Editing a Minibinder Against a Colicin D Immunity Domain Protein

The target is a colicin D immunity protein domain-containing protein, possibly just one domain of it. Its site is mostly helical, mixing acidic and hydrophobic side chains, and extends into a terminal loop.

Target sequence: MAAAWAAFDESLRMQNGFDEELYVSFKQSLQACTDAWATLDAIPRLGVNILVDVFAATEANADLYEGESADRVMEAAYELHNLIGECVALS

Starting binder, with 69 residues and two helices: MSADDLELARLRREAREKGDRAIRLSLWANANPGPGSAELYEEVYEALDEERRANEAVLRFLDRRRRRR

A model of the two together, with the target as the first chain:
């Protein structure tokens, strides 16, 4: 998860546009954590350290873009926010 | 500012307000363990669901705007 997040976030910050393959890779790694953590009462501190910044960092990166690209980045920020909520949910 | 921009701002503000409410309820539930705690956590989960729906409204709006170009 950490490496996939770093690759996606760095690509956005370097203004390389919205890389759909990096985004899918990050979502897949997030889903793997969701599945692995589903039965735990606690999650790794490294996972928390990463997840707390994702929405804010991605939302802020939308400001580096205009038009459709900015909309795509903002859309991703809100999708990730919900996926992270599911990842850490108690059910 | 376009009408689309105003609507997006409204949807983002609503999502933030729902998230803030969920946080406040979570802090209250965590501070009040014991009898009635289950009902407090039911309110937390309902608030989290409302936030999720508000976030979905934002992302659906952005997806529709991108596709309409």
């Amino acid at each position: 998860m950490a490496a996939a997040w770093a690759a996606f976030d760095e690509s956005l910050r370097m203004q390389n546009g919205f890389d759909e393959e990096l985004y899918v890779s990050f979502k897949q790694s997030l889903q793997a954590c969701t599945d692995a953590w589903a039965t735990l009462d606690a999650i790794p501190r490294l996972g928390v350290n990463i997840l707390v910044d994702v929405f804010a960092a991605t939302e802020a990166n939308a400001d580096l873009y205009e038009g459709e690209s900015a909309d795509r980045v903002m859309e991703a920020a809100y999708e990730l926010h919900n996926l992270i909520g599911e990842c850490v949910a108690l059910s | 500012m376009s009408a689309d921009d105003l609507e997006l701002a409204r949807l983002r503000r609503e999502a933030r307000e729902k998230g803030d409410r969920a946080i406040r309820l979570s802090l209250w539930a965590n501070a009040n363990p014991g009898p009635g705690s289950a009902e407090l956590y039911e309110e937390v989960y309902e608030a989290l669901d409302e936030e999720r729906r508000a976030n979905e409204a934002v992302l659906r709006f952005l997806d529709r705007r991108r596709r309409r170009r």

Nothing here is measured experimentally; structures and binding effects alike are computational predictions. Each mutant is made by editing the current lead, the best binder so far.

1. Problem: Glu56His and Leu62Tyr alter the binder's second helix, where Glu56 grazes target Asn82 and Leu62 rests against target Asp71, Met74 and Glu75. Is this mutant predicted to outperform the starting design? Solution: No, it is on par, and neither edit is kept. His56 still grazes Asn82. Tyr62 keeps leucine's partners and adds target Tyr78, but binder Arg12 loses target Met74, so gains and losses may cancel.

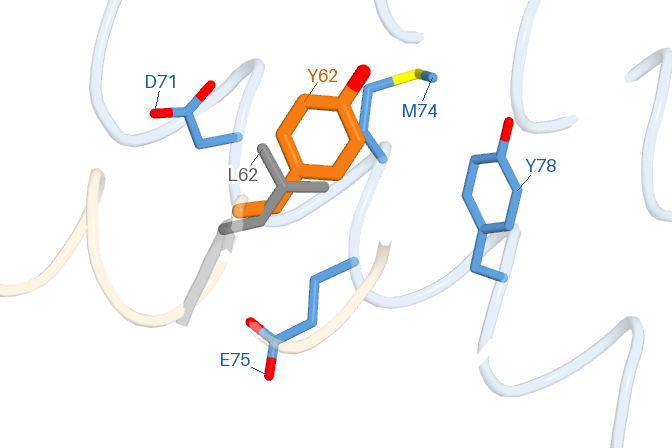
Leu62Tyr is shown with the old side chain gray, the new one orange, and target Asp71, Met74, Glu75 and Tyr78 blue. Dashes in these pictures mark polar contacts in a single prediction; the discussion ignores those that don't recur across predictions.

2. Problem: Arg12Leu and Ala15Ser alter the first helix. Arg12 forms a salt bridge with target Glu59, lies against target Met74 and Tyr78, and hydrogen-bonds to that tyrosine, which Ala15 only brushes. Does predicted binding survive intact? Solution: No, it weakens greatly. The mutant finds no reliable placement. Leucine can supply neither the salt bridge nor the hydrogen bond, a likely cause, though serine may contribute.

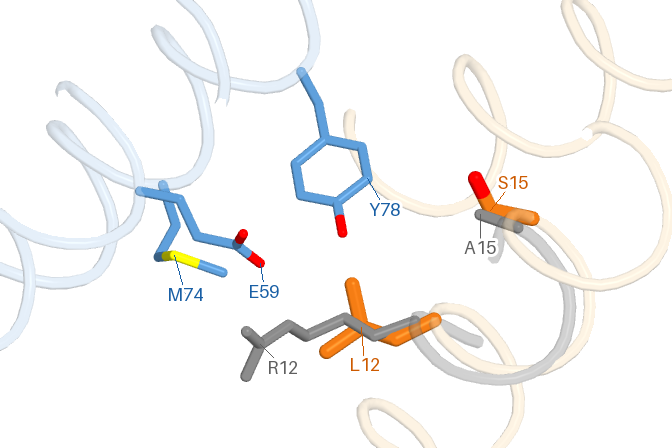
Arg12Leu and Ala15Ser appear with target Glu59, Met74 and Tyr78.

3. Problem: Leu62Arg and Asp63His replace the leucine lying on target Asp71, Met74 and Glu75, and an aspartate near the like-charged Glu75. How does predicted binding compare with the current lead's? Solution: It is far worse. No dependable complex emerges. Arginine might seem suited to these acids, but leucine and tyrosine both serve here, suggesting that hydrophobic packing matters more. Histidine's share is unknown.

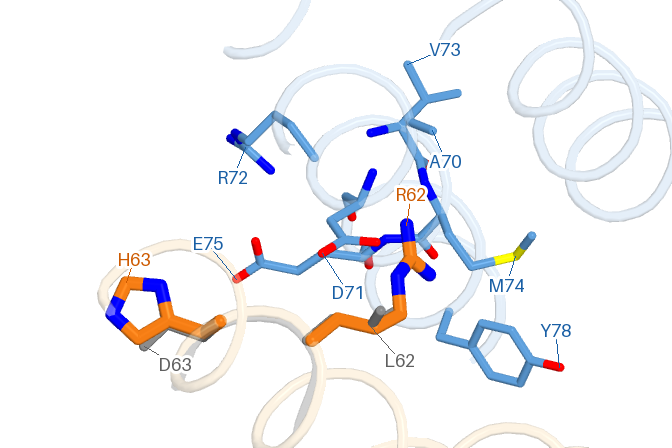
Leu62Arg and Asp63His are laid onto the earlier pose, near target Asp71, Met74 and Glu75.

4. Problem: Tyr41Arg and Glu51Gln fall in the second helix. Tyr41 has no steady partner, and Glu51 hydrogen-bonds to target His81. Does the modelled complex tighten or loosen? Solution: It tightens, and this mutant becomes the current lead. Arg41 leans on target Leu90, Gln51 bonds to the backbone of His81, and the first helix gains packing. Glutamine can donate a hydrogen bond where charged glutamate cannot, and both edits make the binder more positive, which may suit an acidic target.

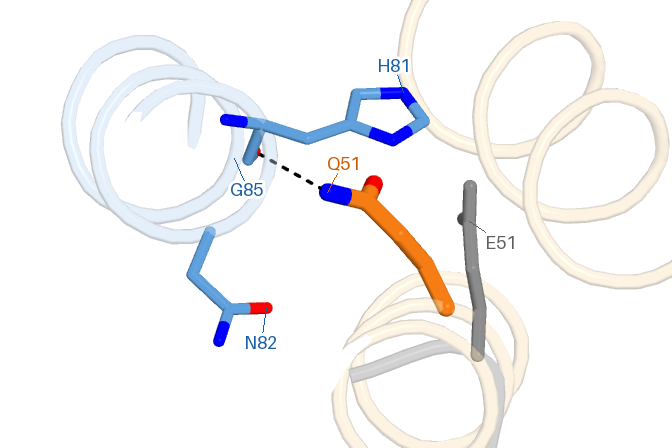
Glu51Gln appears with target His81, Asn82 and Gly85.

5. Problem: Ser26Arg replaces a first-helix serine nestled against target Val88, while Asp63Ala removes an aspartate with no lasting contact. Is the prediction stronger binder, weaker binder or no change? Solution: Weaker binder. Arg26 finds no steady partner, Ala63 just reaches target Glu75, and the binder shifts, giving up the first helix's recently gained packing. Arginine may be too bulky for the serine's place.

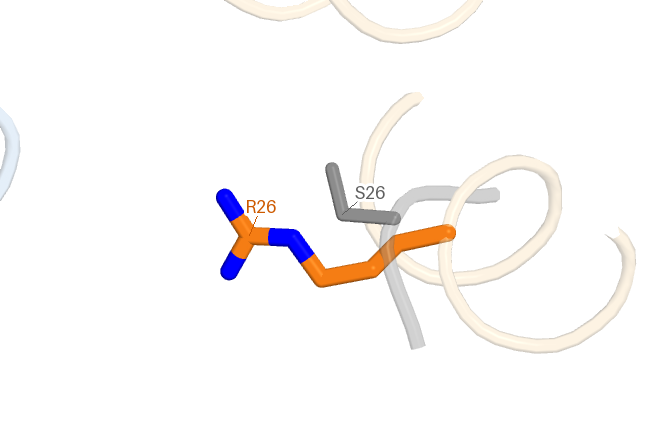
Ser26Arg is shown with the old binder laid onto the new pose.

6. Problem: Arg52Phe removes a second-helix salt bridge to target Glu86. Would the modelled complex be more or less stable? Solution: About equally stable, so the current lead stays. Phe52 settles against target Asn82, and binder Glu56 gains a hydrogen bond to that residue. These contacts plausibly offset the lost charge pair.

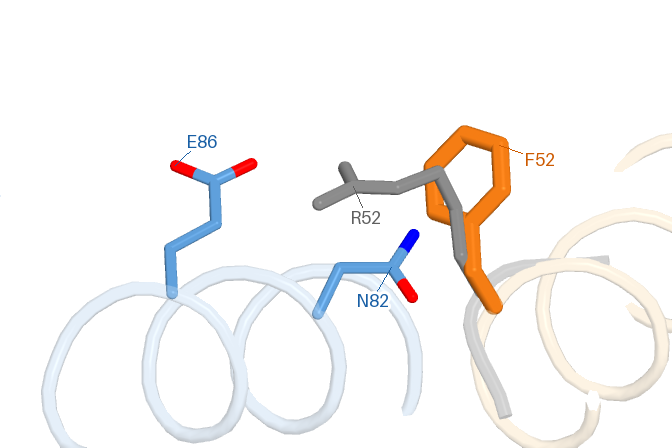
Arg52Phe appears with target Asn82 and Glu86.

7. Problem: Arg12Lys and Val58Lys edit both helices. Arg12 contacts target Glu59, Met74 and Tyr78, and Val58 sits against the same tyrosine. Is it fair to expect better binding than the current lead's? Solution: No, the mutant is predicted to underperform by far. Its position on the target is uncertain. Lysine keeps arginine's charge but lacks its flat guanidinium group, while Lys58 puts charge into a hydrophobic contact. Either could be responsible.

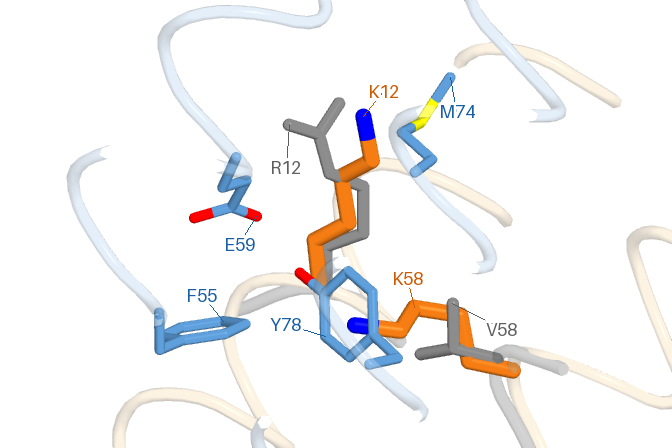
Arg12Lys and Val58Lys are laid onto the earlier pose, near target Phe55, Glu59, Met74 and Tyr78.

8. Problem: Arg52Leu and Arg66Glu replace second-helix arginines paired with target Glu86 and Glu75, respectively. Does binding come through intact in the model? Solution: No, it weakens. Leu52 rests on target Asn82, Glu66 has no steady partner, and binder Leu62 loses target Asp71. Since position 52 tolerates phenylalanine, suspicion falls on the charge reversal near Glu75, although it is not tested alone.

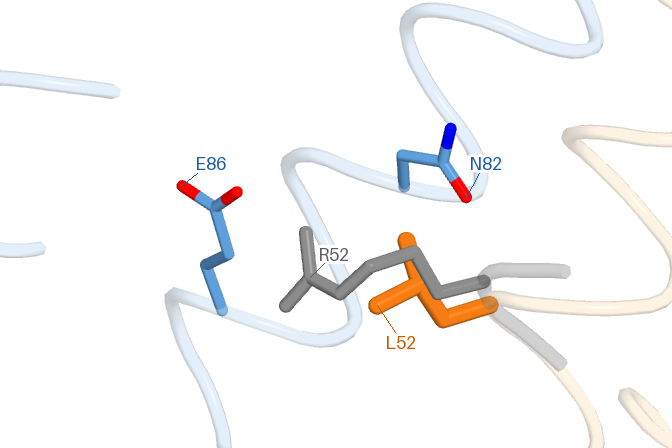
Arg52Leu appears with target Asn82 and Glu86.

9. Problem: Arg12Tyr replaces the arginine spanning target Glu59, Met74 and Tyr78, and Gly19Thr replaces a first-helix glycine skimming target His81. How does the mutant compare with the current lead? Solution: It is predicted to bind far worse. The model cannot place it with confidence. Tyrosine cannot preserve the salt bridge, and branched threonine may crowd His81, but the effects cannot be separated.

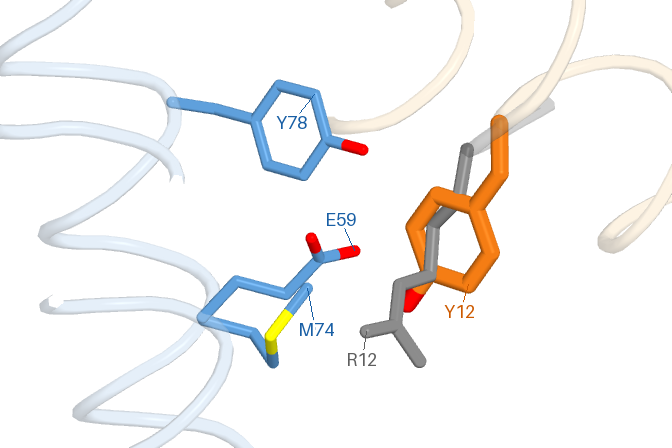
Arg12Tyr appears with target Glu59, Met74 and Tyr78.

10. Problem: Gly19Ser alone adds a small side chain where glycine skims target His81. Does it tighten or loosen the computed complex? Solution: Neither, and glycine stays. Ser19 touches His81 just as lightly. A serine apparently fits, although the first helix loses some packing against target Phe55, Met74 and Tyr78.

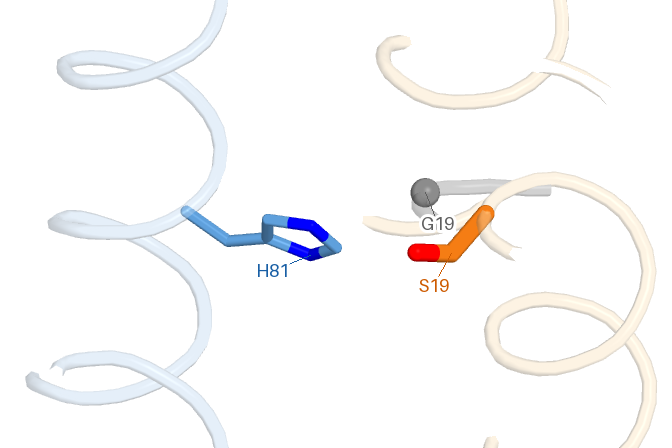
Gly19Ser appears with target His81.

11. Problem: Gln51Tyr and Arg52Lys change neighbours, the first bonded to the backbone of target His81 and the second paired with target Glu86. Should we predict a stronger binder, a weaker one or no change? Solution: A weaker one. Tyr51 lies against target His81 and Gly85 and hydrogen-bonds to both backbones, while Lys52 only brushes target Asn82 and Glu86. The contacts do not readily explain this, since Arg52Phe loses the same salt bridge without evident cost.

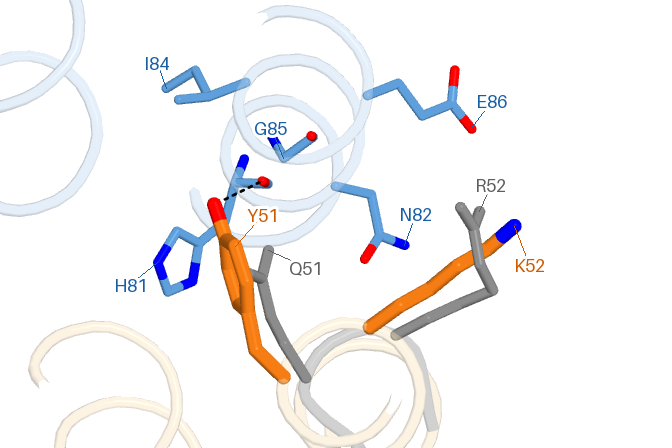
Gln51Tyr and Arg52Lys appear with target His81, Asn82, Gly85 and Glu86.

12. Problem: Asn55Thr and Val58Trp sit a turn apart on the second helix. Asn55 hydrogen-bonds to target His81 and Asn82, and Val58 meets target Tyr78. Would the predicted complex gain or lose stability? Solution: It is far less stable. No trustworthy arrangement is found. Threonine may be too short to reproduce asparagine's bonds, and tryptophan may be too large for valine's space.

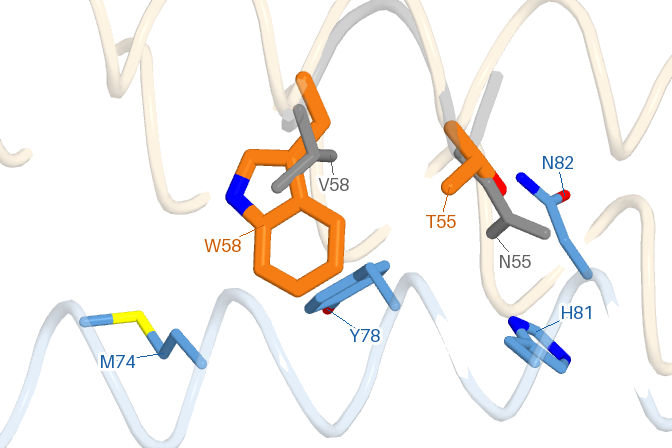
Asn55Thr and Val58Trp are laid onto the earlier pose, near target Tyr78, His81 and Asn82.

13. Problem: Glu14Ile changes a first-helix residue with no steady target contact, and Tyr45Asp removes a second-helix ring resting on target Leu90. Is this mutant predicted to outperform the current lead? Solution: Yes, and both edits are carried forward. Neither new residue holds a target contact, but binder Arg41 gains a hydrogen bond to the backbone of target Ser91. Asp45, one turn away, might orient that arginine, though neither edit can be credited alone.

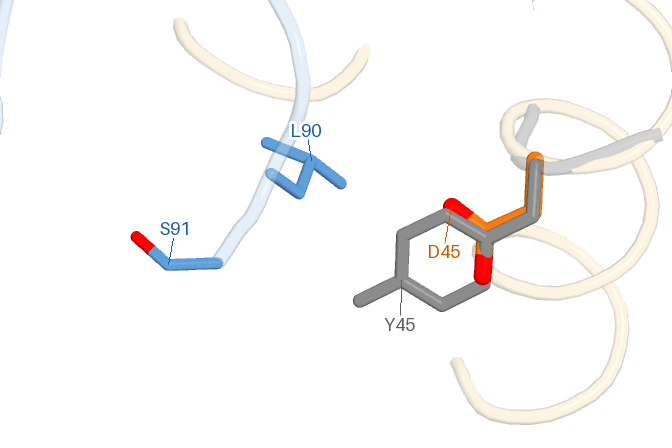
Tyr45Asp appears with target Leu90 and Ser91.

14. Problem: Leu48Met replaces a second-helix leucine seated on target Gly85 and Ala89. Is modelled binding preserved? Solution: No, it weakens. Methionine keeps both partners, but binder Arg41 loses its bond to target Ser91, and binder Val44 leaves target Leu90. Leucine's shorter, branched shape may help its neighbours sit against the target's terminal loop.

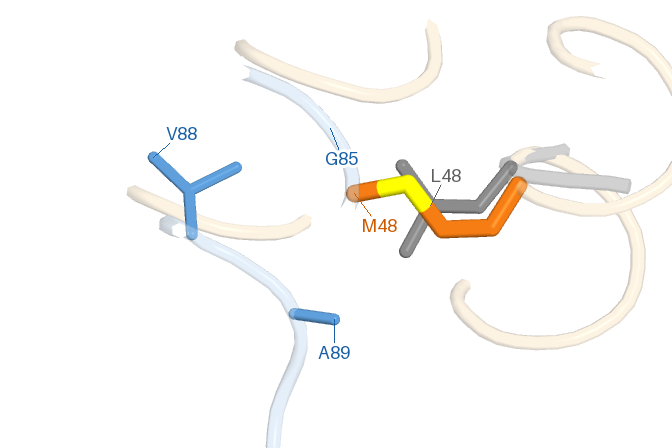
Leu48Met appears with target Gly85, Val88 and Ala89.

15. Problem: Leu59Pro changes a second-helix residue covering target Glu75, Tyr78 and Glu79. How does computed binding compare with the current lead's? Solution: It is far worse. Proline keeps Glu75 and Tyr78 but loses Glu79, and binder Leu62 loses Glu75. Lacking a backbone amide hydrogen, proline probably distorts the helix that carries much of the interface.

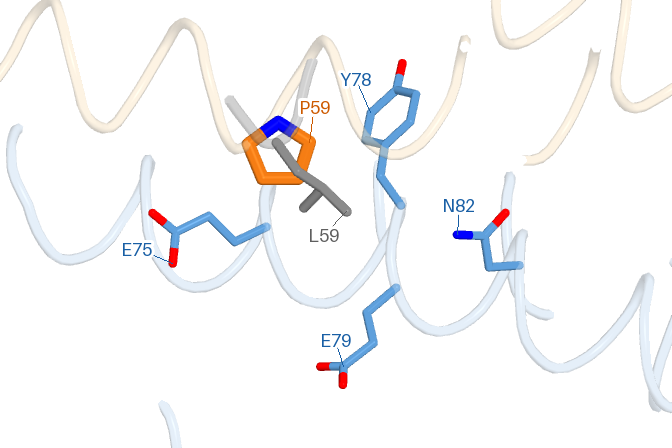
Leu59Pro appears with target Glu75, Tyr78, Glu79 and Asn82.

16. Problem: Gly19Ser and Arg52Phe now come together. In the current lead, Gly19 grazes target His81 and Arg52 grazes target Asn82. Does the modelled complex tighten or loosen? Solution: It loosens greatly. Ser19 still skims His81 and Phe52 lies on Asn82, but the first helix loses packing against target Phe55, Tyr78 and Ile84. Each edit is neutral alone in an earlier lead, so either their combination or the changed background may be responsible.

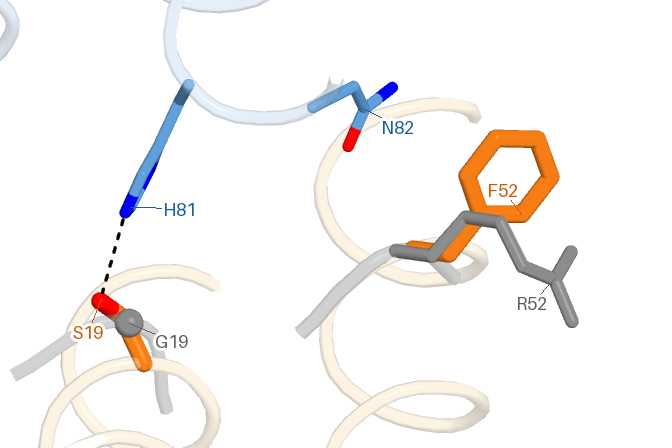
Gly19Ser and Arg52Phe appear with target His81 and Asn82.

17. Problem: Gly36Val edits the loop between the binder's helices, where glycine has no steady target contact. Is the prediction stronger binder, weaker binder or no change? Solution: Stronger binder, and the edit is kept. Val36 only brushes target Leu90, while binder Ser26 gains a hydrogen bond to the backbone of target Val88. Valine may restrict the loop and so help seat nearby residues.

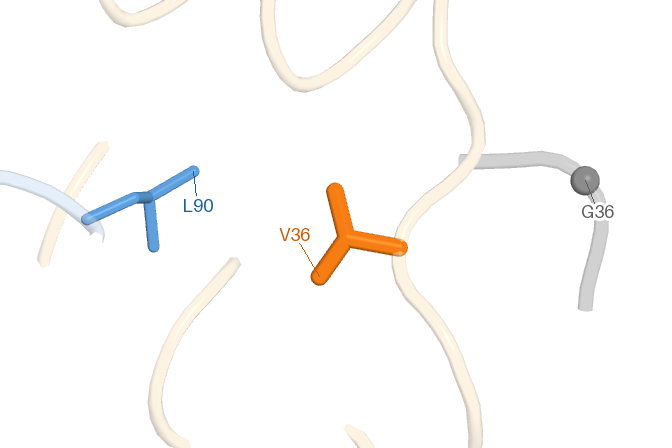
Gly36Val appears near target Leu90, with the old binder laid onto the new pose.

The best design overall is mutant 17, carrying Glu14Ile, Gly36Val, Tyr41Arg, Tyr45Asp and Glu51Gln. It is predicted to bind far better than the start, with a confidently modelled interface.

Final sequence: MSADDLELARLRRIAREKGDRAIRLSLWANANPGPVSAELREEVDEALDEQRRANEAVLRFLDRRRRRR

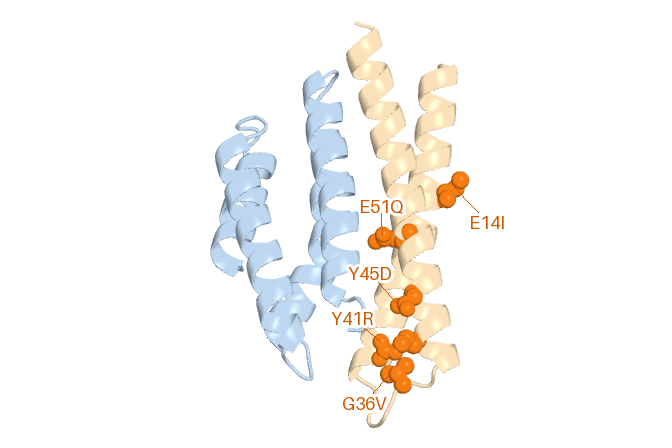
The whole final complex shows the target pale blue, the binder pale orange, and side chains changed from the start as orange spheres.

What, then, does this target want? The predictions favor hydrophobic binder residues, Leu8, Ala15, Val58, Leu59 and Leu62, around target Met74 and Tyr78. They favor arginines facing the surrounding acids: binder Arg12 and Arg16 at target Glu59, and binder Arg65 and Arg66 at target Asp71 and Glu75. In the middle they favor amides, with binder Gln51 bonding to target His81, and binder Asn55 to target His81 and Asn82.

Toward the target's end, from Gly85 to Ser91, they favor packing by binder Ile23, Leu27, Val44 and Leu48, with binder Ser26, Asn30 and Arg41 bonding to the target's backbone. Every predicted improvement adds a contact in this region, sometimes through a residue that is not itself edited.

The predictions argue against proline at binder position 59 and methionine at 48. Less directly, because the evidence comes from paired edits, they discourage replacing Arg12, putting bulk at 26, charge or bulk at 58, or arginine at 62, and reversing the charge at 66. Even edits tolerated singly need checking again when combined or moved into a new lead.